Interviewer: The target is the bacterial Sigma 54 modulation protein / S30EA ribosomal protein: MQIQVSTDNHIKGSDEFFQKVSAEVERGLSRFAEQITRVEVHLSDVNGPKGGGDDKRCLLEARLAGRQPIAVTHEAATVDEAIVEACEKMERSIESLLGRLDPKGQTSFGGDQVI
The starting nanobody, numbered sequentially along its chain, is: QLQLVESGGGLVQAGGSLRLSCTASGFARYMGWFRQGPGKEREFVASINTKDGTTNYADSVKGRFTISRDNAKNTLYLQMNSLKSEDTAVYYCAARLQRPRGPIWYEDDVDYWGKGTRVTVSS

Predicted complex (target, then binder):
């Protein structure tokens, strides 16, 4: 899968930072690497001054082969949390779309097998 | 890169208790403990989802060990009670990026490791 990362003016973006974010997103979505052709990652600081504890936003847009893109967002206190939680939302959205990868009736203690 | 630092290891008599701590340098949704006994492979001990509090335990420690966390301090704990000589190991804090699909973690599922803390249970 191809990963493209962008930031707004309030988040410092170095080559090392972009590589870290790309690696985290690739690992977080790796279960669907064969279905995802491209992921766009948009990082922003939505409250810059004051107003809330959850002022970092991660928007993910995933392009799946032959399907409409899926987009999710998450706001958190840190960029790292925003990325991790956005990847969690995206994974659940793709699972819901595919509908048959995770058999019904399993609990969190027994929810690890997809055949 | 997330850094994990364990503490609380030491020497303890069989039947005793220890509490291990792991401080994380940043956010980790899925945290856990592994251990490696002498001459053995590293094995899963316990896990927690730091957002909803869901926990899982290896069968060998169920009822004796309790995993918990303090989000304000970004610290993971392992309370170990009724210790046995078989619990002698280096204990590793672990974190992973991908959502677990089952109750047991495998070593290859882990993205970040601590350096380990030694626990010795004397009989």
């Amino acid at each position: 899968m191809q990963i493209q990362v962008s930031t707004d003016n309030h988040i410092k973006g170095s080559d090392e930072f972009f590589q870290k974010v790309s690696a985290e997103v690739e690992r977080g979505l790796s279960r669907f690497a064969e279905q995802i052709t491209r992921v766009e990652v948009h990082l922003s600081d939505v409250n810059g001054p004051k107003g809330g504890g959850d002022d970092k936003r991660c928007l993910l847009e995933a392009r799946l082969a032959g399907r409409q893109p899926i987009a999710v967002t998450h706001e958190a206190a840190t960029v790292d949390e925003a990325i991790v939680e956005a990847c969690e939302k995206m994974e659940r959205s793709i699972e819901s779309l595919l509908g048959r990868l995770d058999p019904k009736g399993q609990t969190s203690f027994g929810g690890d097998q997809v055949i | 890169q997330l850094q994990l630092v364990e503490s609380g290891g030491g020497l303890v008599q069989a039947g005793g208790s220890l509490r291990l701590s792991c401080t994380a340098s940043g956010f980790a949704r899925y945290m856990g403990w592994f251990r490696q006994g002498p001459g053995k492979e590293r094995e899963f001990v316990a896990s927690i989802n730091t957002k909803d509090g869901t926990t899982n335990y290896a069968d060998s420690v169920k009822g004796r060990f309790t995993i918990s966390r303090d989000n304000a301090k970004n610290t993971l704990y392992l309370q170990m009670n009724s210790l046995k000589s078989e619990d002698t190991a280096v204990y590793y804090c672990a974190a992973r990026l991908q959502r677990p699909r089952g109750p047991i973690w495998y070593e290859d599922d882990v993205d970040y490791w601590g350096k380990g803390t030694r626990v010795t249970v004397s009989s």

Designer: Every structure here, and every gain, loss or tie, is computed rather than measured.

Interviewer: With the starting nanobody as the reference, does the K51N, R99G mutant bind better?

Designer: No, predicted binding declines sharply. Binder Lys51 only grazes target Glu85, but binder Arg99 forms salt bridges with target Glu88, Glu91 and Glu95. Glycine has no side chain to offer that acidic cluster, which may be why no reliable binding mode emerges.

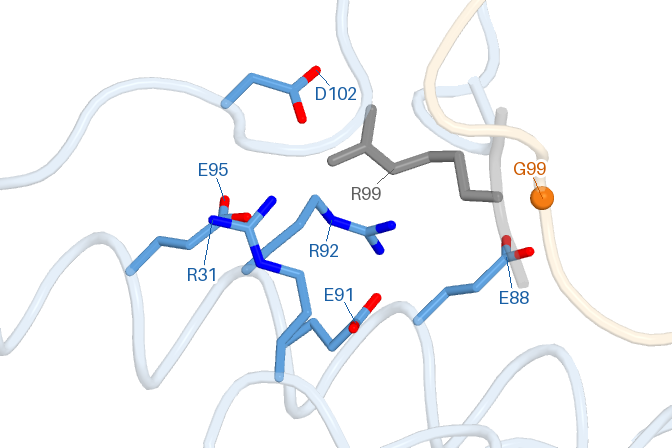
R99G near target Glu88, Glu91 and Glu95, with the old side chain gray, the new residue orange and target residues blue. These views use one predicted model apiece and draw its polar contacts as dashes; the description keeps to bonds found in a majority of the models.

Interviewer: Is K51H with R99L harmful or helpful to the complex?

Designer: Very harmful, the prediction says. Leucine keeps some of arginine's hydrocarbon bulk but cannot pair with the target's glutamates. Lost charge is a plausible cause, though both replacements could contribute.

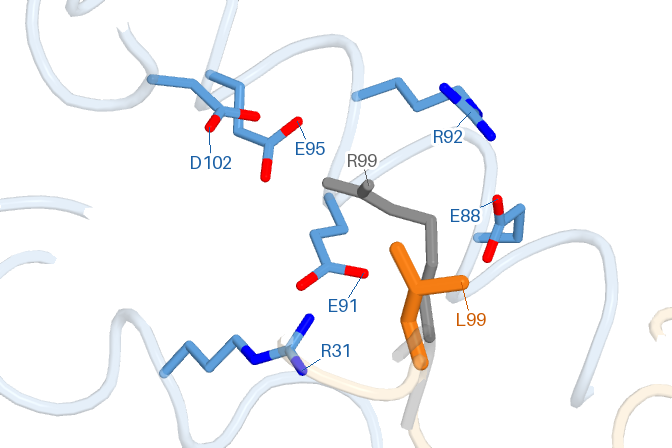
R99L beside target Arg31, Glu88, Glu91 and Glu95.

Interviewer: Does K51P with P103G hurt binding?

Designer: Yes, badly in the model. Binder Lys51 makes little contact and Pro103 none that lasts, so contacts don't explain it. Adding one proline and removing another might reshape the loops.

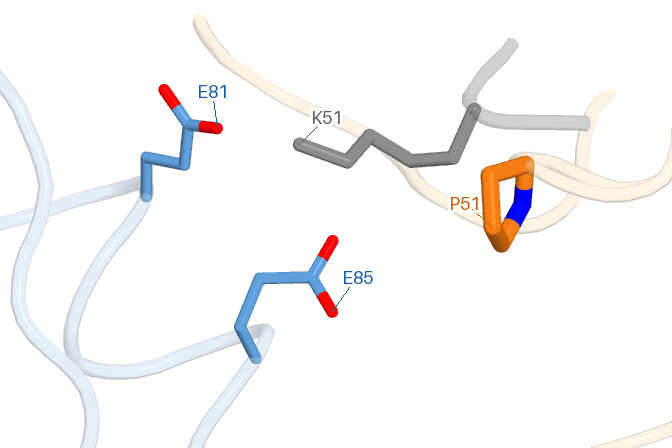
K51P near target Glu81 and Glu85.

Interviewer: Would Q98L with P100D be a step backward?

Designer: Yes, computed binding worsens greatly. Binder Gln98 hydrogen-bonds to target Ser30 and the backbone of target Arg27, which leucine's side chain cannot do. Binder Pro100 merely brushes target Arg31, but may help hold the loop's shape.

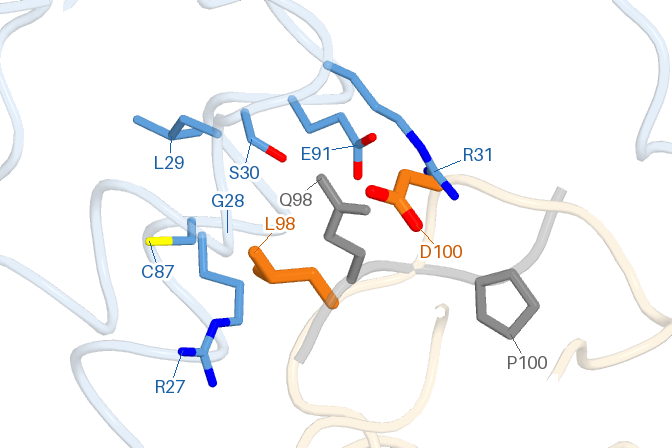
Q98L and P100D with target Arg27, Ser30 and Arg31.

Interviewer: Tell me what R29F with K51H does to affinity.

Designer: It lowers predicted affinity steeply. Binder Arg29 lies against Glu85 and Glu88 on a target helix, forming a salt bridge with the former. An uncharged phenyl ring seems a poor match for that acidic surface, and the mutant finds no convincing placement.

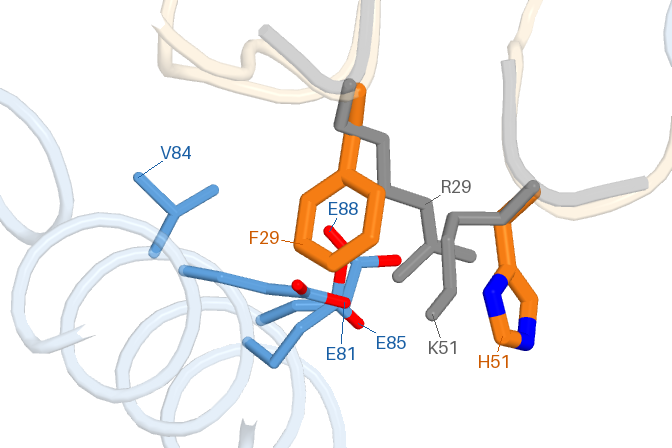
R29F and K51H near target Glu81, Glu85 and Glu88.

Interviewer: Does R29Y with P100L improve on the reference?

Designer: No, modelled binding falls far below it. Tyrosine can hydrogen-bond, but cannot reproduce the salt bridge to target Glu85. Losing the binder's rigid Pro100 may add to the cost.

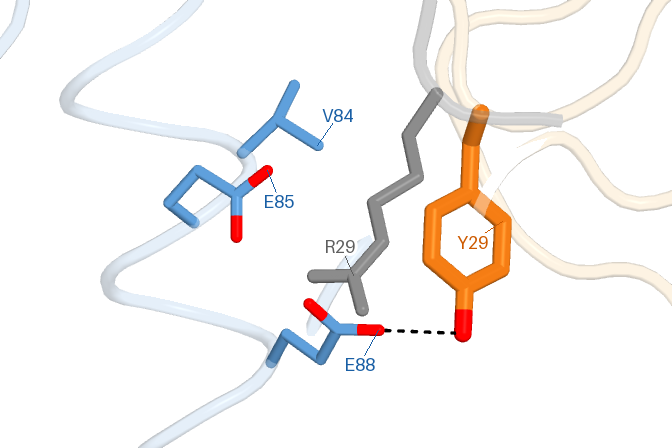
R29Y beside target Val84, Glu85 and Glu88.

Interviewer: Is Q98L helpful or harmful when paired with P103D?

Designer: Strongly harmful, by prediction. Binder Pro103 has no lasting target contact, while Gln98 again gives up its hydrogen bonds. That casts suspicion on the leucine, although it is never tested alone.

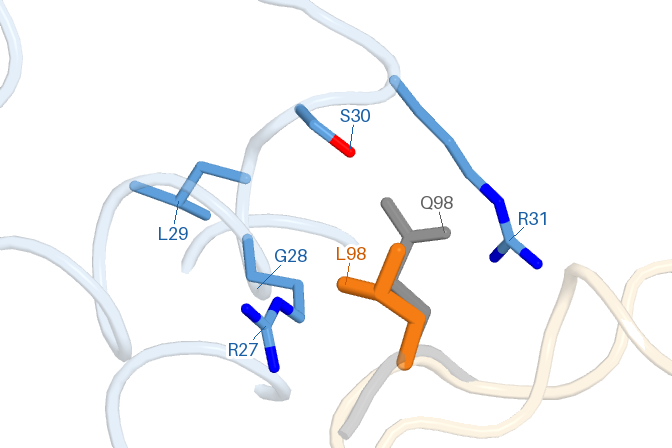
Q98L with target Arg27, Gly28, Ser30 and Arg31.

Interviewer: Do F27M and L97W hurt the binder?

Designer: Yes, expected binding suffers heavily. Binder Phe27 rests on target Glu81 and Val84, and binder Leu97 on target Glu24 and Arg27. Methionine gives up a flat ring and tryptophan adds bulk, so either could spoil the fit against these helices.

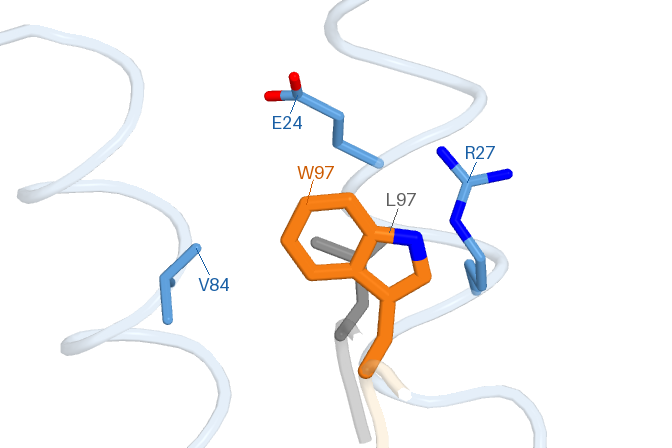
L97W near target Glu24, Arg27 and Val84.

Interviewer: Would Q98Y with D111E set the binder back?

Designer: Yes, a long way in the prediction. Tyrosine puts a large ring where binder Gln98 fits against target Arg27, Gly28 and Arg31. Glutamate keeps the charge that binder Asp111 pairs with target Arg27, but reaches farther. With no dependable structure for the mutant, the cause stays open.

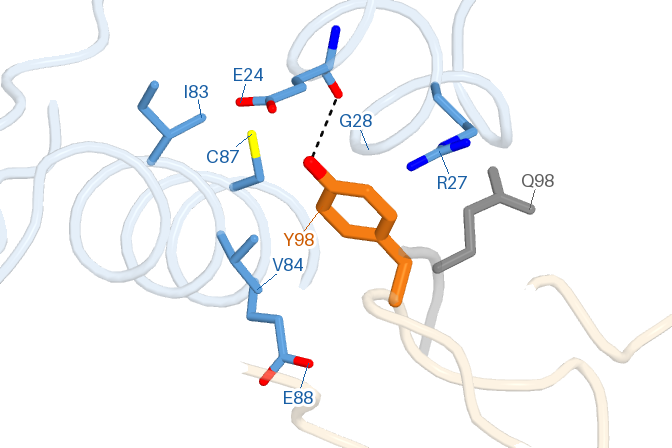
Q98Y among target Glu24, Arg27, Gly28 and Val84.

Interviewer: What do G102N and P103K do to affinity?

Designer: They leave predicted affinity about the same, so neither is kept. Neither binder position touches the target steadily, before or after. Elsewhere, binder Tyr30 and Arg99 gain packing against target Glu88 and Arg92, respectively. Binder Leu97 loses contact with target Glu24, and binder Gln98 its hydrogen bond to the target backbone. These shifts may cancel out.

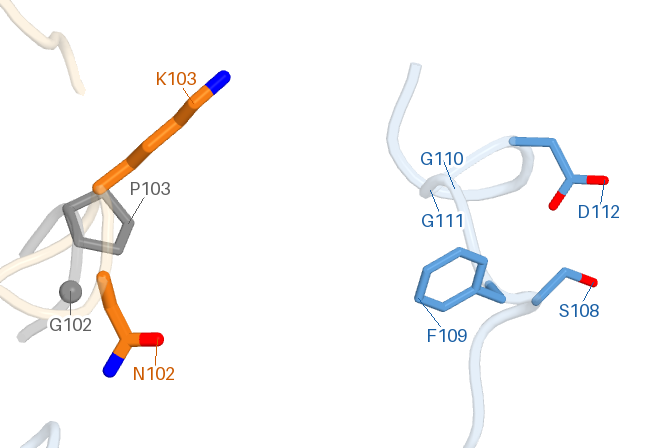
G102N and P103K with target residues Ser108 through Asp112.

Interviewer: Does the R99Y, P100R mutant bind better than the reference?

Designer: No, it is predicted to bind far worse. The binder's Arg99 salt bridges go, and an arginine one position along evidently does not compensate. In this arrangement, where the charge sits may matter more than the loop's net charge.

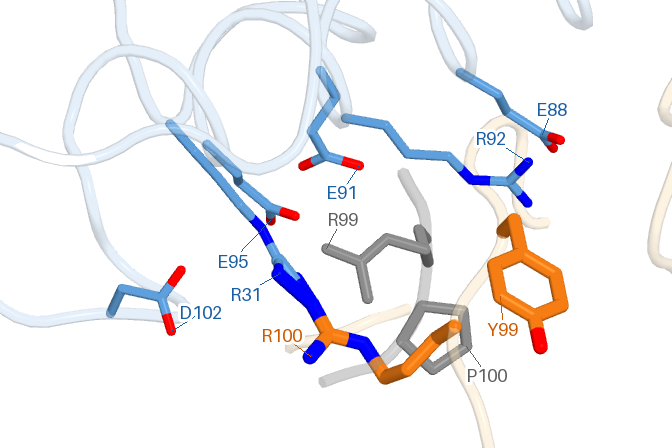
R99Y and P100R near target Arg31, Glu88, Glu91 and Glu95.

Interviewer: Is R99P with R101P harmful or helpful?

Designer: Severely harmful in the model. Binder Arg101 lies against target Arg31 and pairs with target Glu95. Removing it along with Arg99 strips this loop of its salt bridges to the acidic cluster, apparently with nothing to take their place.

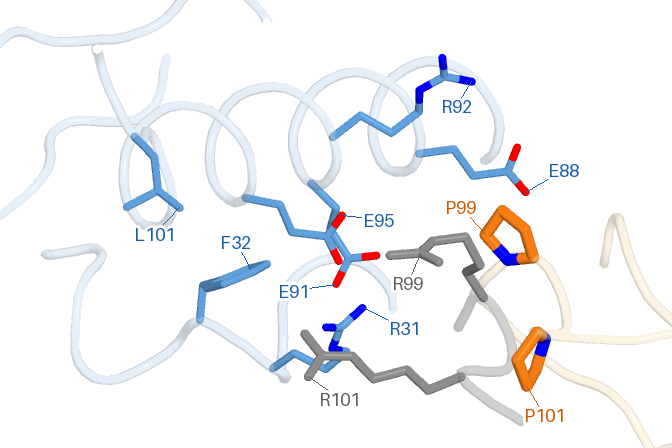
R99P and R101P beside target Arg31, Glu91 and Glu95.

Interviewer: Does R29Q with D111N hurt binding?

Designer: Yes, computed binding drops greatly. Neutral amides replace the binder's charged partners for target Glu85 and Arg27. Both salt bridges are forfeited, and their separate costs cannot be told apart.

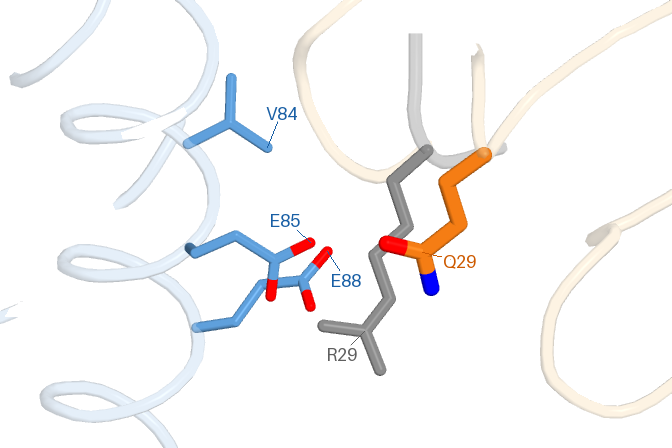
R29Q with target Val84, Glu85 and Glu88.

Interviewer: Would Q98M with R101P be a step backward?

Designer: No, it is a predicted step forward, and this mutant becomes the reference. The binder shifts on the target. In place of glutamine's hydrogen bonds, its Met98 nestles against target Glu24, Arg27, Gly28, Val84 and Cys87. A flexible, unbranched, nonpolar chain may fit between these helices in a way that leucine and tyrosine cannot.

Binder Pro101 has no lasting contact, giving up the salt bridge to target Glu95 but also a likely repulsion from target Arg31. The binder's Phe27 now reaches target Asp80, its Arg29 meets target Val84, and its Lys51 pairs with target Glu88, which loses its hydrogen bond from binder Tyr30. Neither replacement can be credited alone.

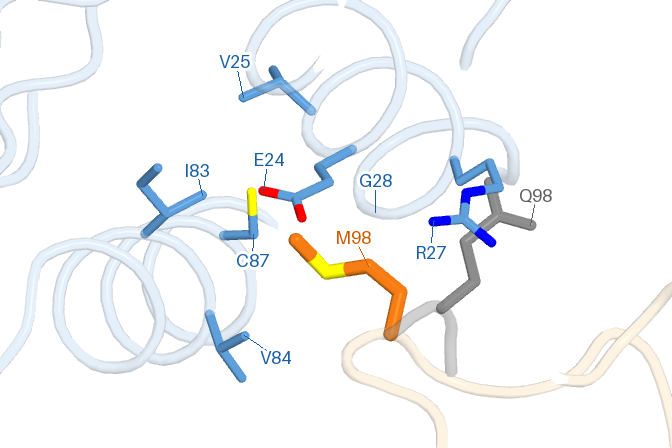
Q98M among target Glu24, Arg27, Gly28, Val84 and Cys87.

Interviewer: Tell me what F27I with R99K does to this reference's affinity.

Designer: It lowers the expected affinity drastically. Binder Phe27 covers target Asp80, Glu81 and Val84, a patch that the smaller, branched isoleucine may not span. Lysine keeps the charge that binder Arg99 offers target Glu91, so the lost ring is the likelier cause, though that is unproven.

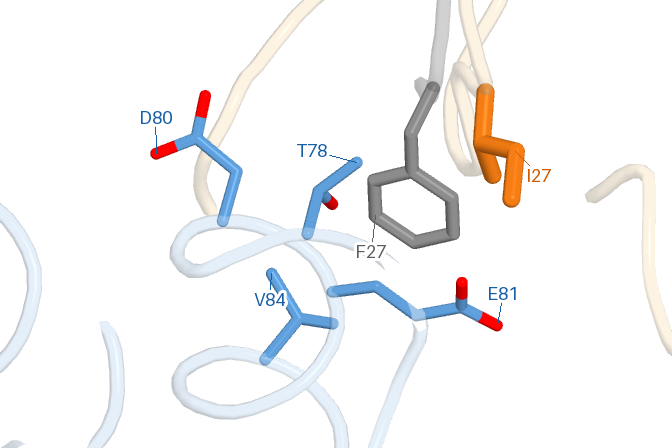
F27I near target Asp80, Glu81 and Val84.

Interviewer: Does R96K with L97H improve binding?

Designer: No, predicted binding declines steeply. Binder Arg96 sits near the like-charged target Arg27, and lysine is still positive. Binder Leu97 fits against target Glu24 and Asp80, where a polar, rigid histidine may pack less well.

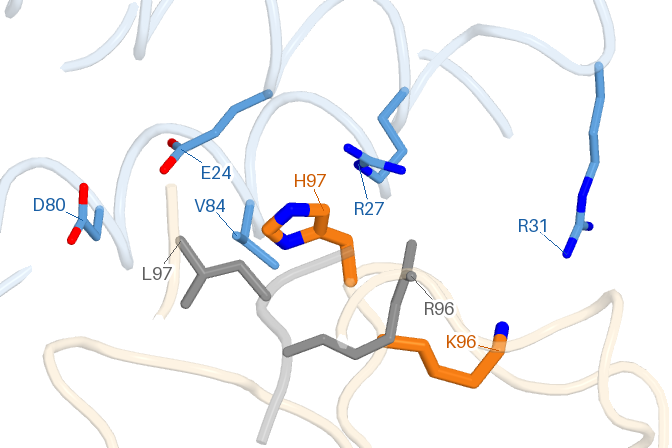
R96K and L97H with target Glu24, Arg27 and Asp80.

Interviewer: Is R99P with D111L harmful or helpful?

Designer: Helpful, according to the prediction, and both are kept. The binder gives up salt bridges to target Glu91 and Arg27; its Pro99 makes no steady contact, and its Leu111 only skims target Glu24. However, binder Leu97 gains contact with target Val84, and binder Tyr112 hydrogen-bonds to target Lys20.

Proline may stiffen the loop and relieve repulsion from target Arg31. The binder now carries both Pro99 and Pro101, a pair that fares badly on the starting design, perhaps because Met98 now anchors the loop.

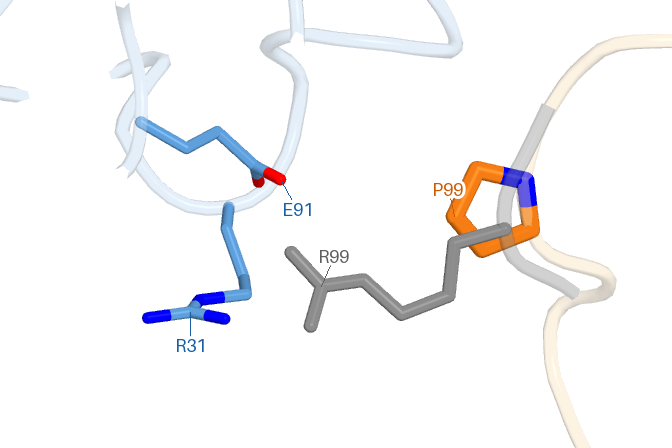
R99P beside target Arg31 and Glu91.

Interviewer: Which design is best overall?

Designer: The one carrying Q98M, R99P, R101P and D111L. It is predicted to bind far better than the start, with moderate confidence in its interface. Its sequence is: QLQLVESGGGLVQAGGSLRLSCTASGFARYMGWFRQGPGKEREFVASINTKDGTTNYADSVKGRFTISRDNAKNTLYLQMNSLKSEDTAVYYCAARLMPPPGPIWYEDDVLYWGKGTRVTVSS

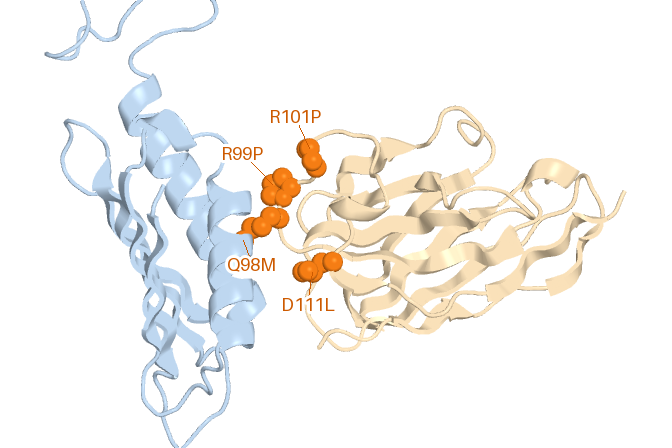
The whole final complex, with the target pale blue, the binder pale orange and the side chains that differ from the start as orange spheres.

Interviewer: What does this target want from a binder?

Designer: The predictions favor nonpolar packing across the target's helices, around its Glu24, Asp80 and Val84. The binder supplies that with an aromatic Phe27, an aliphatic Leu97 and a slender Met98. Alongside, they favor positive side chains at binder positions 29 and 51, facing target Glu85 and Glu88, and a hydrogen bond from binder Tyr112 to target Lys20.

Because the replacements come in pairs, the cautions are tentative. On the binder, the predictions argue against neutralizing 29 or 51, removing the ring at 27, placing rings at 97, or using leucine or tyrosine at 98. They favor giving up the binder's Arg99 only once Met98 and Pro101 are in place and the interface has shifted.